Reading changes in a nanobody against a DUF1918 protein

The target, a DUF1918 domain-containing protein from a Microthrixaceae bacterium: MASESAPSTFKAHQKVVAAVDLPDVPAGTRGKVMMRTGFSWIRYRVRFDNGVEVPWLDDRHLVAVGEYEAPAEEAGEPTGAGA

The starting nanobody: QVQLVESGGGLVQAGDSLRLSCAASGRTSSHNPRGWFRQALGKEREFVAVIIAVNGRTYYTDSVKGRFTISRDNAKNTVYLQMNSLKPEDTAVYYCAREPLYTSYPPGSEAAYDYWGQGTQVTVSS

Predicted complex (target, then binder):
């Protein structure tokens, strides 16, 4: 059976965290939702605590403050076995 | 450098199931979303499914909901597409692709994907 996940949504002015590295914003940086827009694709502009604003964000990029888990150190490659 | 390699395609009959695999290698992060597109003969390539690495959420095109399941095995850096109740209209070359960590495009937009596999043929006979 296929499963389908509902997207996370955030309120205007909600505190959020960058879940991944974004332009000039390291993962883990806290920010505040400045604008929520869209109908079929809900997206956000967030001002991060480092002073950077990033547009076009959604639940691929953001988590609620209490939900952030720092990644283990950038171990981007598993044991090197690909393909 | 990132490489994506699809496998698992083949010829099956309507109603059958098939499972595709997409193994990633190189310095790709476990945080990059990975998805599947397909292109039938004479048609434009279309989005099929994507799994968001950060939170595990999945998105599907309407025509495959309830029949296809995308999943990820982080230990193997491999994404799967389980295709059940296959129909002749599912016949296509299936491509694995990945999104960068940041994109200004909505989920499922082909323009967002920066690396693509070579594709694997799935043929569903009536």
């Amino acid at each position: 059976m296929a499963s389908e996940s509902a997207p996370s949504t955030f309120k205007a002015h909600q505190k959020v965290v960058a879940a991944v590295d974004l332009p000039d914003v390291p993962a883990g940086t806290r920010g505040k939702v400045m604008m929520r827009t869209g109908f079929s694709w809900i997206r956000y502009r967030v001002r991060f605590d480092n002073g950077v604003e990033v547009p076009w964000l959604d639940d691929r990029h953001l988590v609620a403050v209490g939900e952030y888990e720092a990644p283990a150190e950038e171990a981007g490659e598993p044991t090197g076995a690909g393909a | 450098q990132v490489q994506l390699v699809e496998s698992g395609g083949g010829l099956v009959q309507a109603g059958d199931s098939l499972r595709l695999s997409c193994a990633a290698s190189g310095r790709t992060s476990s945080h990059n979303p990975r998805g599947w597109f397909r292109q039938a003969l004479g048609k434009e390539r279309e989005f099929v499914a994507v799994i968001i690495a950060v939170n595990g959420r999945t998105y599907y095109t309407d025509s495959v909901k309830g029949r296809f399941t995308i999943s990820r095995d982080n230990a193997k850096n491999t994404v799967y597409l389980q295709m059940n109740s296959l129909k002749p209209e599912d016949t296509a070359v299936y491509y694995c692709a990945r999104e960068p960590l940041y994109t200004s495009y909505p989920p499922g937009s082909e323009a967002a994907y920066d690396y693509w596999g070579q594709g694997t043929q799935v043929t569903v006979s009536s």

The site combines target strand residues, including Val54 to Leu57, with loops carrying Ala19 to Pro23, Trp41, Asp58 to His61 and the N-terminus. All structures here are computed, and every binding outcome is a prediction drawn from them. Numbering is sequential along each chain, with no antibody scheme. Each design is built on, and compared with, the best so far, called the reference.

Problem. S29D alters CDR1 Ser29, which has no steady target contact, and E99Q alters CDR3 Glu99, which forms a salt bridge with target Arg60. Is the pair likely to hurt binding?

Solution. No, it is predicted to help, and both changes enter the reference. Gln99 hydrogen-bonds to Arg60, binder Pro33 now rests against that arginine, and Asp29 makes no lasting contact. A neutral partner seems acceptable to Arg60, though neither change can be credited alone.

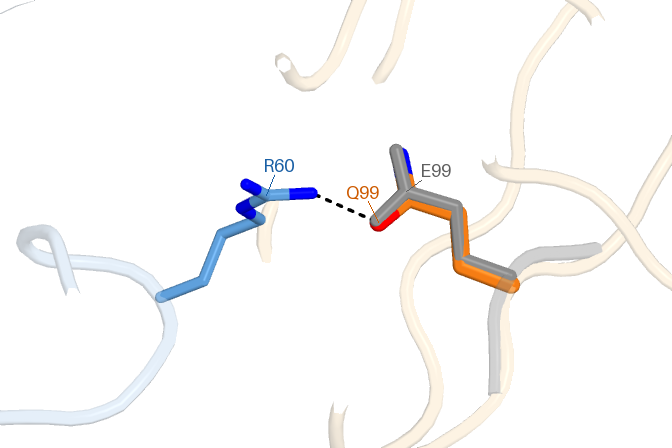
E99Q beside target Arg60, with the old side chain gray, the new one orange and the target blue. Dashes in these pictures mark polar contacts in a single prediction; the discussion ignores those that don't recur across predictions.

Problem. CDR3 Pro106 lies against target Trp41. Is P106S a gain, a loss or a wash?

Solution. A predicted wash, so the reference stands. Ser106 still touches Trp41, and binder Pro107 joins it there. The proline ring appears dispensable at 106.

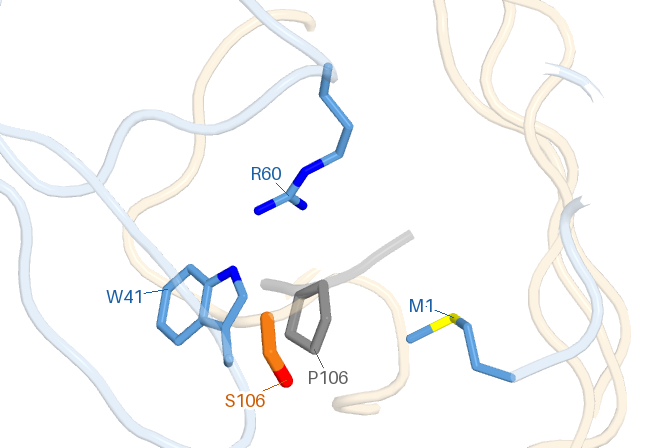
P106S with target Met1, Trp41 and Arg60.

Problem. In CDR1, Ser30 has no steady partner and Pro33 touches target Arg60. Would S30G with P33L make binding worse or better?

Solution. Far worse, in the prediction. Leu33 still meets Arg60 and Gly30 has no partner, but the pose shifts and binder Asn55 loses its hydrogen bond to target Asp59. Adding glycine while removing proline may loosen the loop, or leucine may fit poorly.

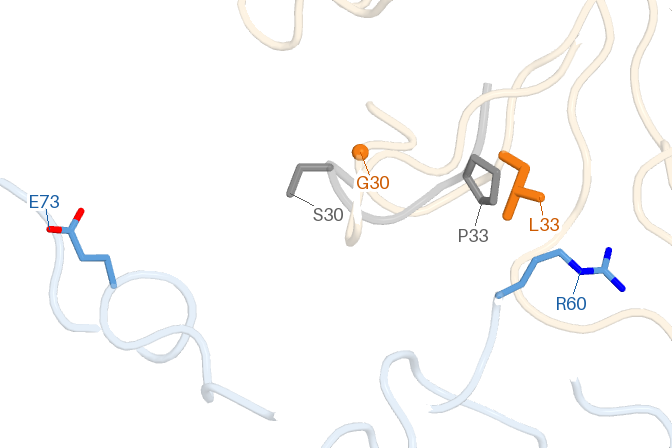
P33L and S30G with target Arg60 and Glu73.

Problem. CDR1 Asn32 makes no consistent contact with the target. True or false: N32H changes binding very little.

Solution. False; predicted binding improves, and His32 is carried forward. It makes no consistent contact either, so the contacts do not explain the gain. An effect on loop shape is possible.

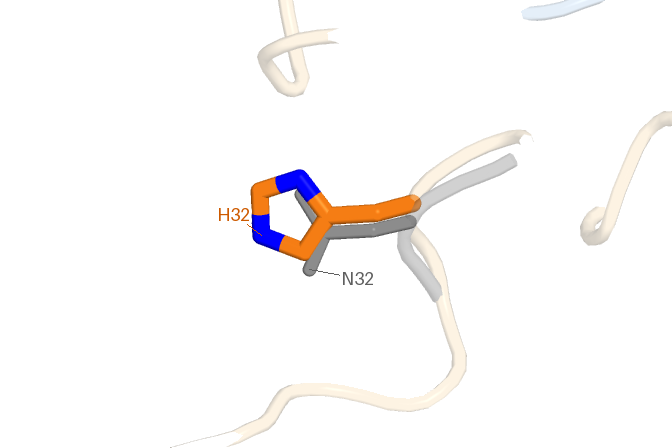
N32H, with no target residue near enough to draw.

Problem. P33E replaces the CDR1 proline resting on target Arg60. Is binding gained or reduced?

Solution. Neither, as modelled, and Pro33 stays. Glu33 touches Arg60 without forming a salt bridge, while binder Val54 leaves Arg60 and binder Leu101 loses a backbone hydrogen bond to target His61. Proline seems inessential here, which points to leucine, Gly30 or their combination as the earlier trouble.

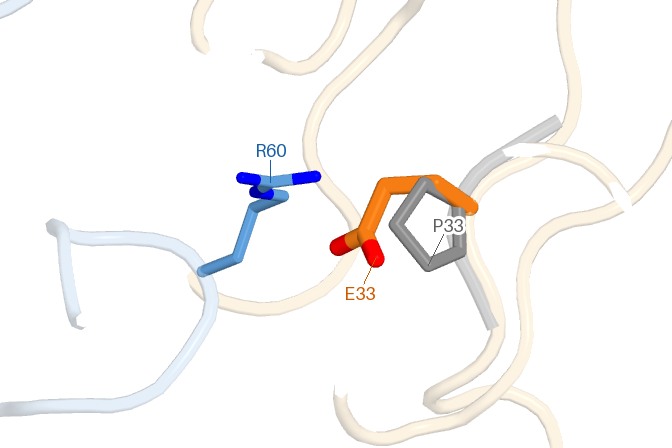
P33E beside target Arg60.

Problem. In CDR2, Ile52 sits against target Arg60, and Thr58 grazes target Ser3, Glu4 and Ser5. Is a design with I52Y and T58E better, worse or the same?

Solution. Worse, by prediction. Tyr52 spreads across target Asp59 and Arg60, Glu58 finds no steady partner, and binder Tyr59 leaves target Met1. The ring may be too bulky, or the new acid unwelcome near target Glu4; this design cannot distinguish them.

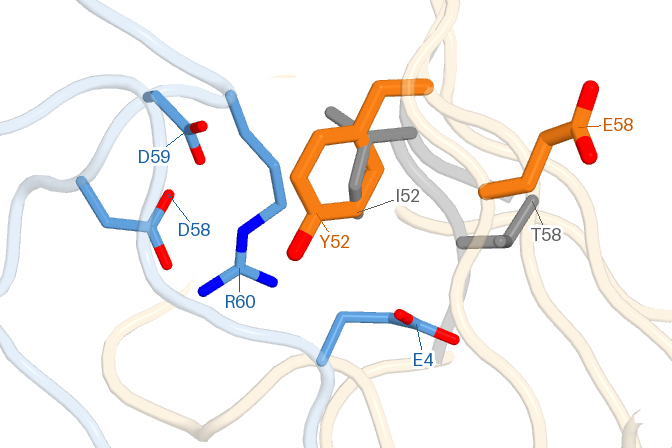
I52Y and T58E with target Glu4, Asp58, Asp59 and Arg60.

Problem. CDR2 Arg57 lies along target Ser5 and Pro7 and forms a salt bridge with target Asp59. Is R57T likely to hurt the interaction?

Solution. Yes, the prediction is weaker binding. Thr57 only brushes these residues and target Ala6, and binder His31 and Tyr59 lose touch with target Val20 and Met1, respectively. Threonine probably lacks the reach and charge this stretch favors.

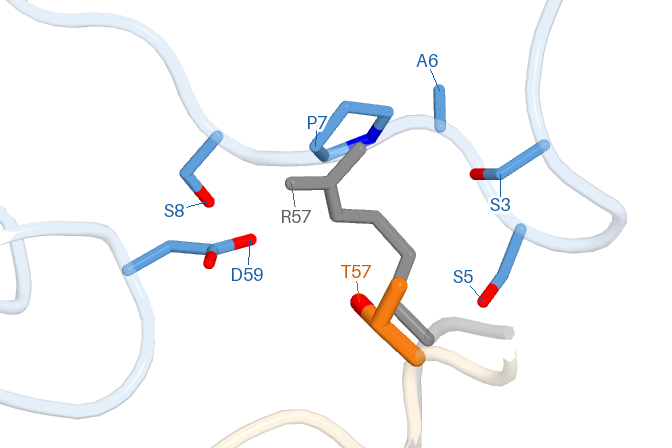
R57T with target Ser3, Ser5 to Ser8, and Asp59.

Problem. CDR3 Tyr105 hydrogen-bonds through its backbone to target Arg60. Y105K: gain, loss or wash?

Solution. A computed wash, and it is not kept. Lys105 makes the same bond, which plausibly explains the tolerance: a backbone contact does not require a particular side chain.

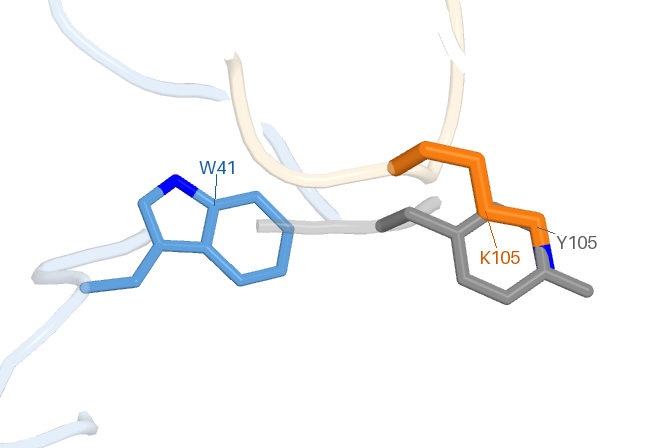
Y105K near target Trp41.

Problem. CDR3 Pro107 touches target Met1 and Arg60. Would P107R make the binder worse or better?

Solution. Better, as predicted, and Arg107 joins the reference. It lies against target Asp58 and Arg60 and forms salt bridges with target Asp58 and Asp59. Binder Tyr59 gains a hydrogen bond to Asp59, while binder Arg57 gives up its bridge there. Pairing with the aspartates apparently outweighs that loss and the like charge of nearby Arg60.

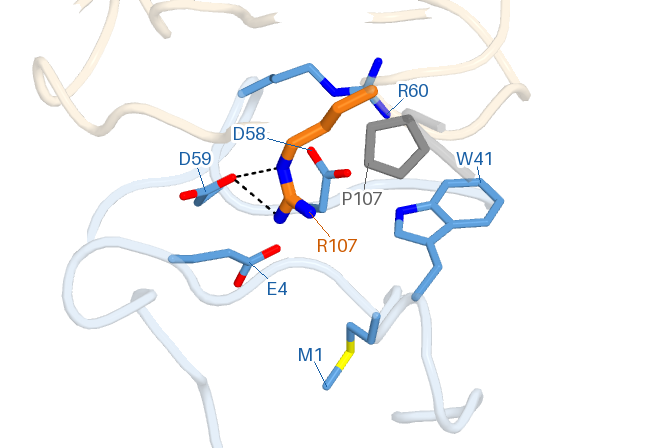
P107R with target Met1, Glu4, Trp41, Asp58, Asp59 and Arg60.

Problem. CDR1 Arg27 makes only glancing contact with target Pro78. True or false: R27L changes binding very little.

Solution. True in the model, so the reference is unchanged. Leu27 has no steady partner, and binder His31 slips off target Pro71. This edge of the interface seems to contribute little.

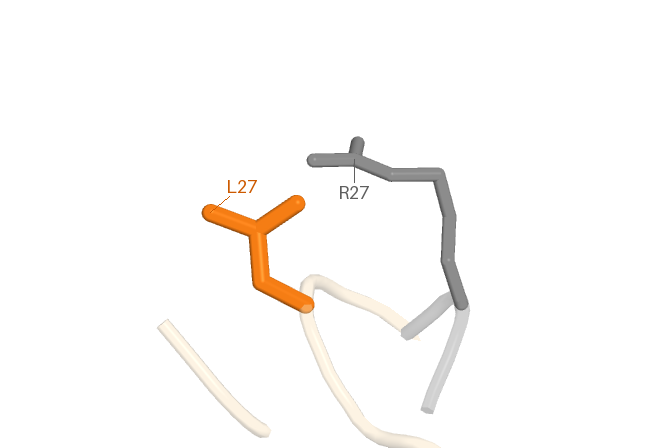
R27L, with the old binder laid onto the new pose and no target residue near enough to draw.

Problem. CDR2 Ile52 contacts target Arg60, and CDR3 Leu101 contacts target Val20. Is binding gained or reduced with I52L and L101A?

Solution. Greatly reduced, according to the prediction. Leu52 touches target Asp59 as well as Arg60, Ala101 still reaches Val20, and binder Asn55 loses its bond to Asp59. Alanine may cover the hydrophobic valine too thinly, or leucine's different branching may fit badly at 52.

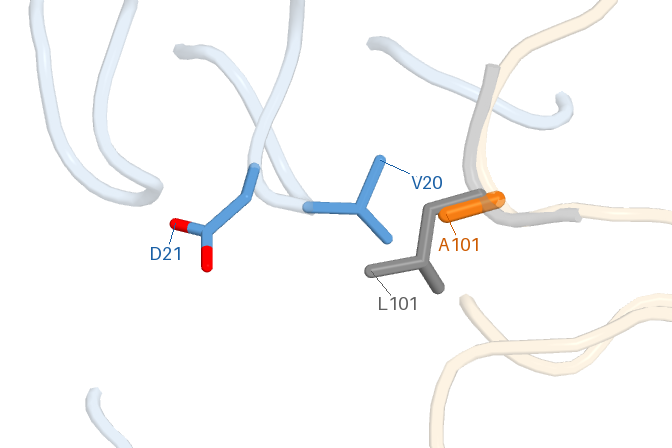
L101A with target Val20 and Asp21.

Problem. I52R alone replaces the CDR2 isoleucine beside target Arg60. Is this design better, worse or the same?

Solution. Far worse, as computed. Arg52 touches Arg60 and gains a salt bridge and a hydrogen bond with target Asp59, the latter to its backbone. Binder Arg57 also regains its bridge, but binder Pro33, Asn55 and Arg107 all lose contacts. A long, charged side chain probably crowds a spot suited to isoleucine, and new salt bridges do not make up for it.

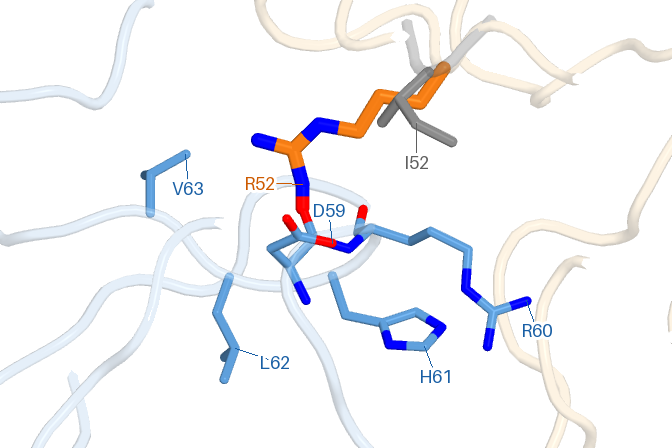
I52R with target Asp59, Arg60, His61, Leu62 and Val63.

Problem. CDR2 Tyr59 touches target Glu4 and hydrogen-bonds to target Asp59. Is Y59I likely to hurt binding?

Solution. No, predicted binding stays about the same, and Tyr59 remains. Ile59 has no steady contact, but binder Arg57 trades its bond to target Ala6 for a salt bridge with Asp59. That exchange may compensate.

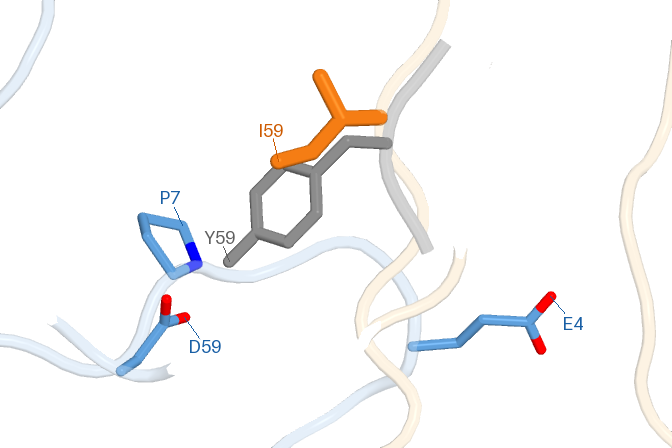
Y59I with target Glu4, Pro7 and Asp59.

Problem. CDR3 Tyr102 nestles among target Leu22, Pro23, Val54 and Leu57 and hydrogen-bonds to the backbone of target Pro55. Y102I: gain, loss or wash?

Solution. A large predicted loss. Ile102 reaches only Leu22 and Pro23, and the Pro55 bond disappears. Binder Asn55 and Arg107 lose contacts too. Isoleucine seems unable to supply either tyrosine's reach or its polar tip.

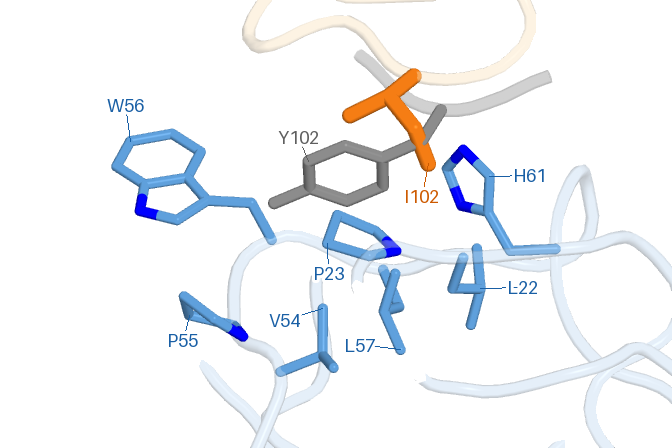
Y102I with target Leu22, Pro23, Val54 to Leu57, and His61.

Problem. CDR1 His31 rests on target Pro71. Would H31R make binding worse or better?

Solution. Neither, in the model, so His31 stays. Arg31 instead touches target Val20 and hydrogen-bonds to the backbone of target Ala19. One set of contacts appears to replace another of similar worth.

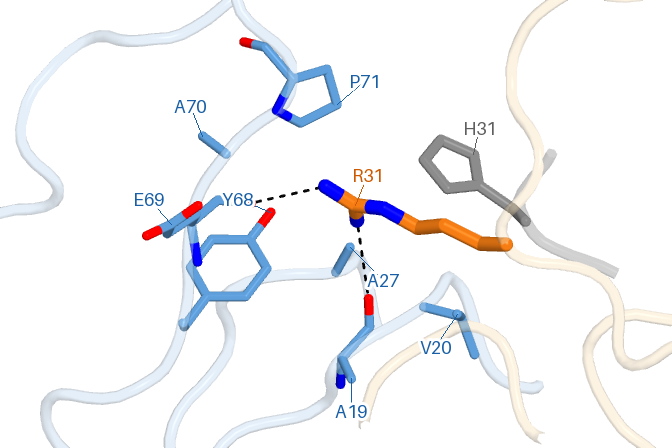
H31R with target Ala19, Val20, Ala27 and Tyr68 to Pro71.

Problem. In CDR3, Ser104 lies against target Trp56, and Ala112 just brushes target Arg60. True or false: S104N with A112D changes binding very little.

Solution. False; predicted binding deteriorates sharply. The model finds no reliable pose, so there are no new contacts to interpret. Either change might disturb CDR3, but the cause is unresolved.

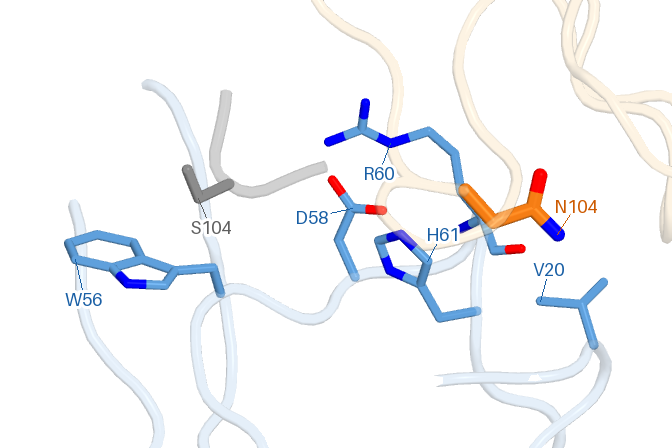
S104N laid onto the earlier design's pose, with target Val20, Trp56, Asp58, Arg60 and His61.

Problem. Y102F removes the hydroxyl from the CDR3 tyrosine that fills the target's hydrophobic patch and bonds to the target Pro55 backbone. Is binding gained or reduced?

Solution. Greatly reduced, by prediction. Phe102 keeps target Leu22, Pro23, Val54 and Leu57 and adds target His61, but lacks the hydrogen bond. Since isoleucine loses it too, that bond is probably central to tyrosine's value.

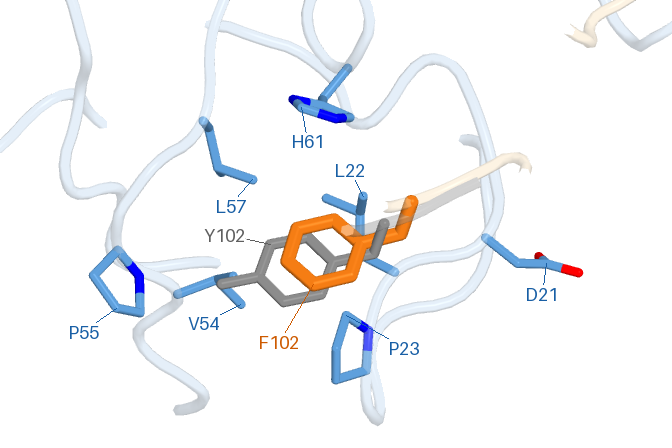
Y102F with target Asp21 to Pro23, Val54, Pro55, Leu57 and His61.

Problem. CDR2 Thr58 and CDR3 Tyr105 hydrogen-bond through their backbones to target Ser5 and Arg60, respectively. Is T58A with Y105K better, worse or the same?

Solution. About the same, as modelled, and neither is kept. Lys105 again preserves its bond, while Ala58 has no steady contact. The link to Ser5 looks expendable.

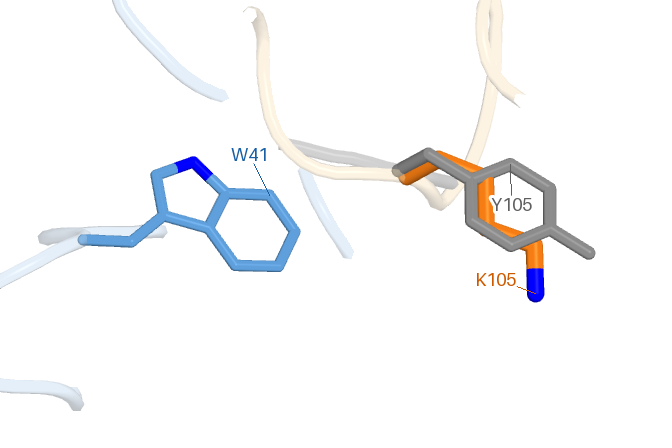
Y105K beside target Trp41.

Problem. CDR2 Asn55 hydrogen-bonds to target Asp59, and CDR3 Ser104 touches target Trp56. Is N55K with S104L likely to hurt binding?

Solution. No, little change is predicted, and the reference holds. Lys55 forms a salt bridge with target Glu67 instead, Leu104 stays against Trp56, and neighboring contacts reshuffle. Losing the Asn55 bond therefore need not be costly, and may be only a symptom in the earlier losses.

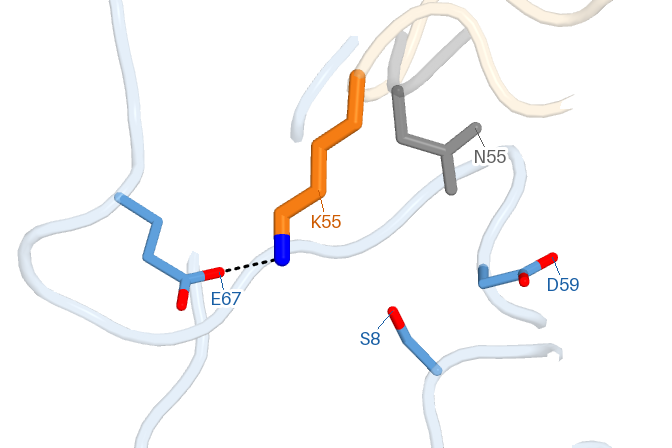
N55K with target Ser8, Asp59 and Glu67.

The best design carries S29D, N32H, E99Q and P107R and is predicted to bind far better than the start, with a confidently modelled interface.

Its sequence: QVQLVESGGGLVQAGDSLRLSCAASGRTDSHHPRGWFRQALGKEREFVAVIIAVNGRTYYTDSVKGRFTISRDNAKNTVYLQMNSLKPEDTAVYYCARQPLYTSYPRGSEAAYDYWGQGTQVTVSS

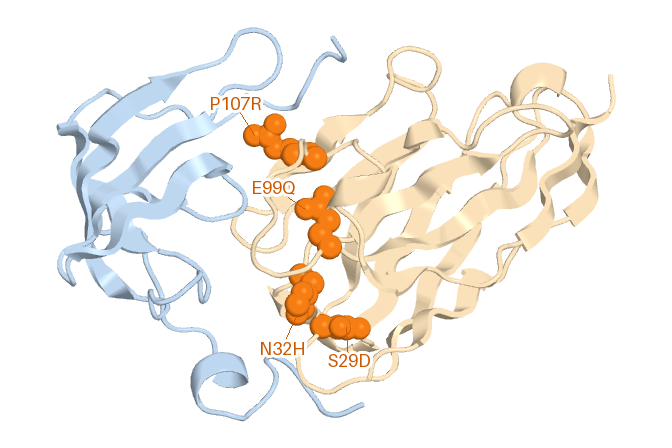
The final complex, with the target pale blue, the binder pale orange and side chains that differ from the start as orange spheres.

The predictions favor tyrosine at binder position 102, with its ring in the target's Leu22, Pro23, Val54 and Leu57 patch and its hydroxyl bonded to the Pro55 backbone. They favor arginine at binder 107 for target Asp58 and Asp59, a long arginine at 57 along the target's N-terminal stretch, and compact isoleucine at 52 against target Arg60. Histidine is preferred to asparagine at binder 32, for reasons unclear. Gln99 with Asp29, and Leu101 against target Val20, are supported only by paired changes.

Binder positions 27, 31, 59, 105 and 106 tolerate the substitutions tried. The predictions argue against phenylalanine or isoleucine at 102, threonine at 57 and arginine at 52, and against the pairs I52Y with T58E, I52L with L101A, S30G with P33L, and S104N with A112D.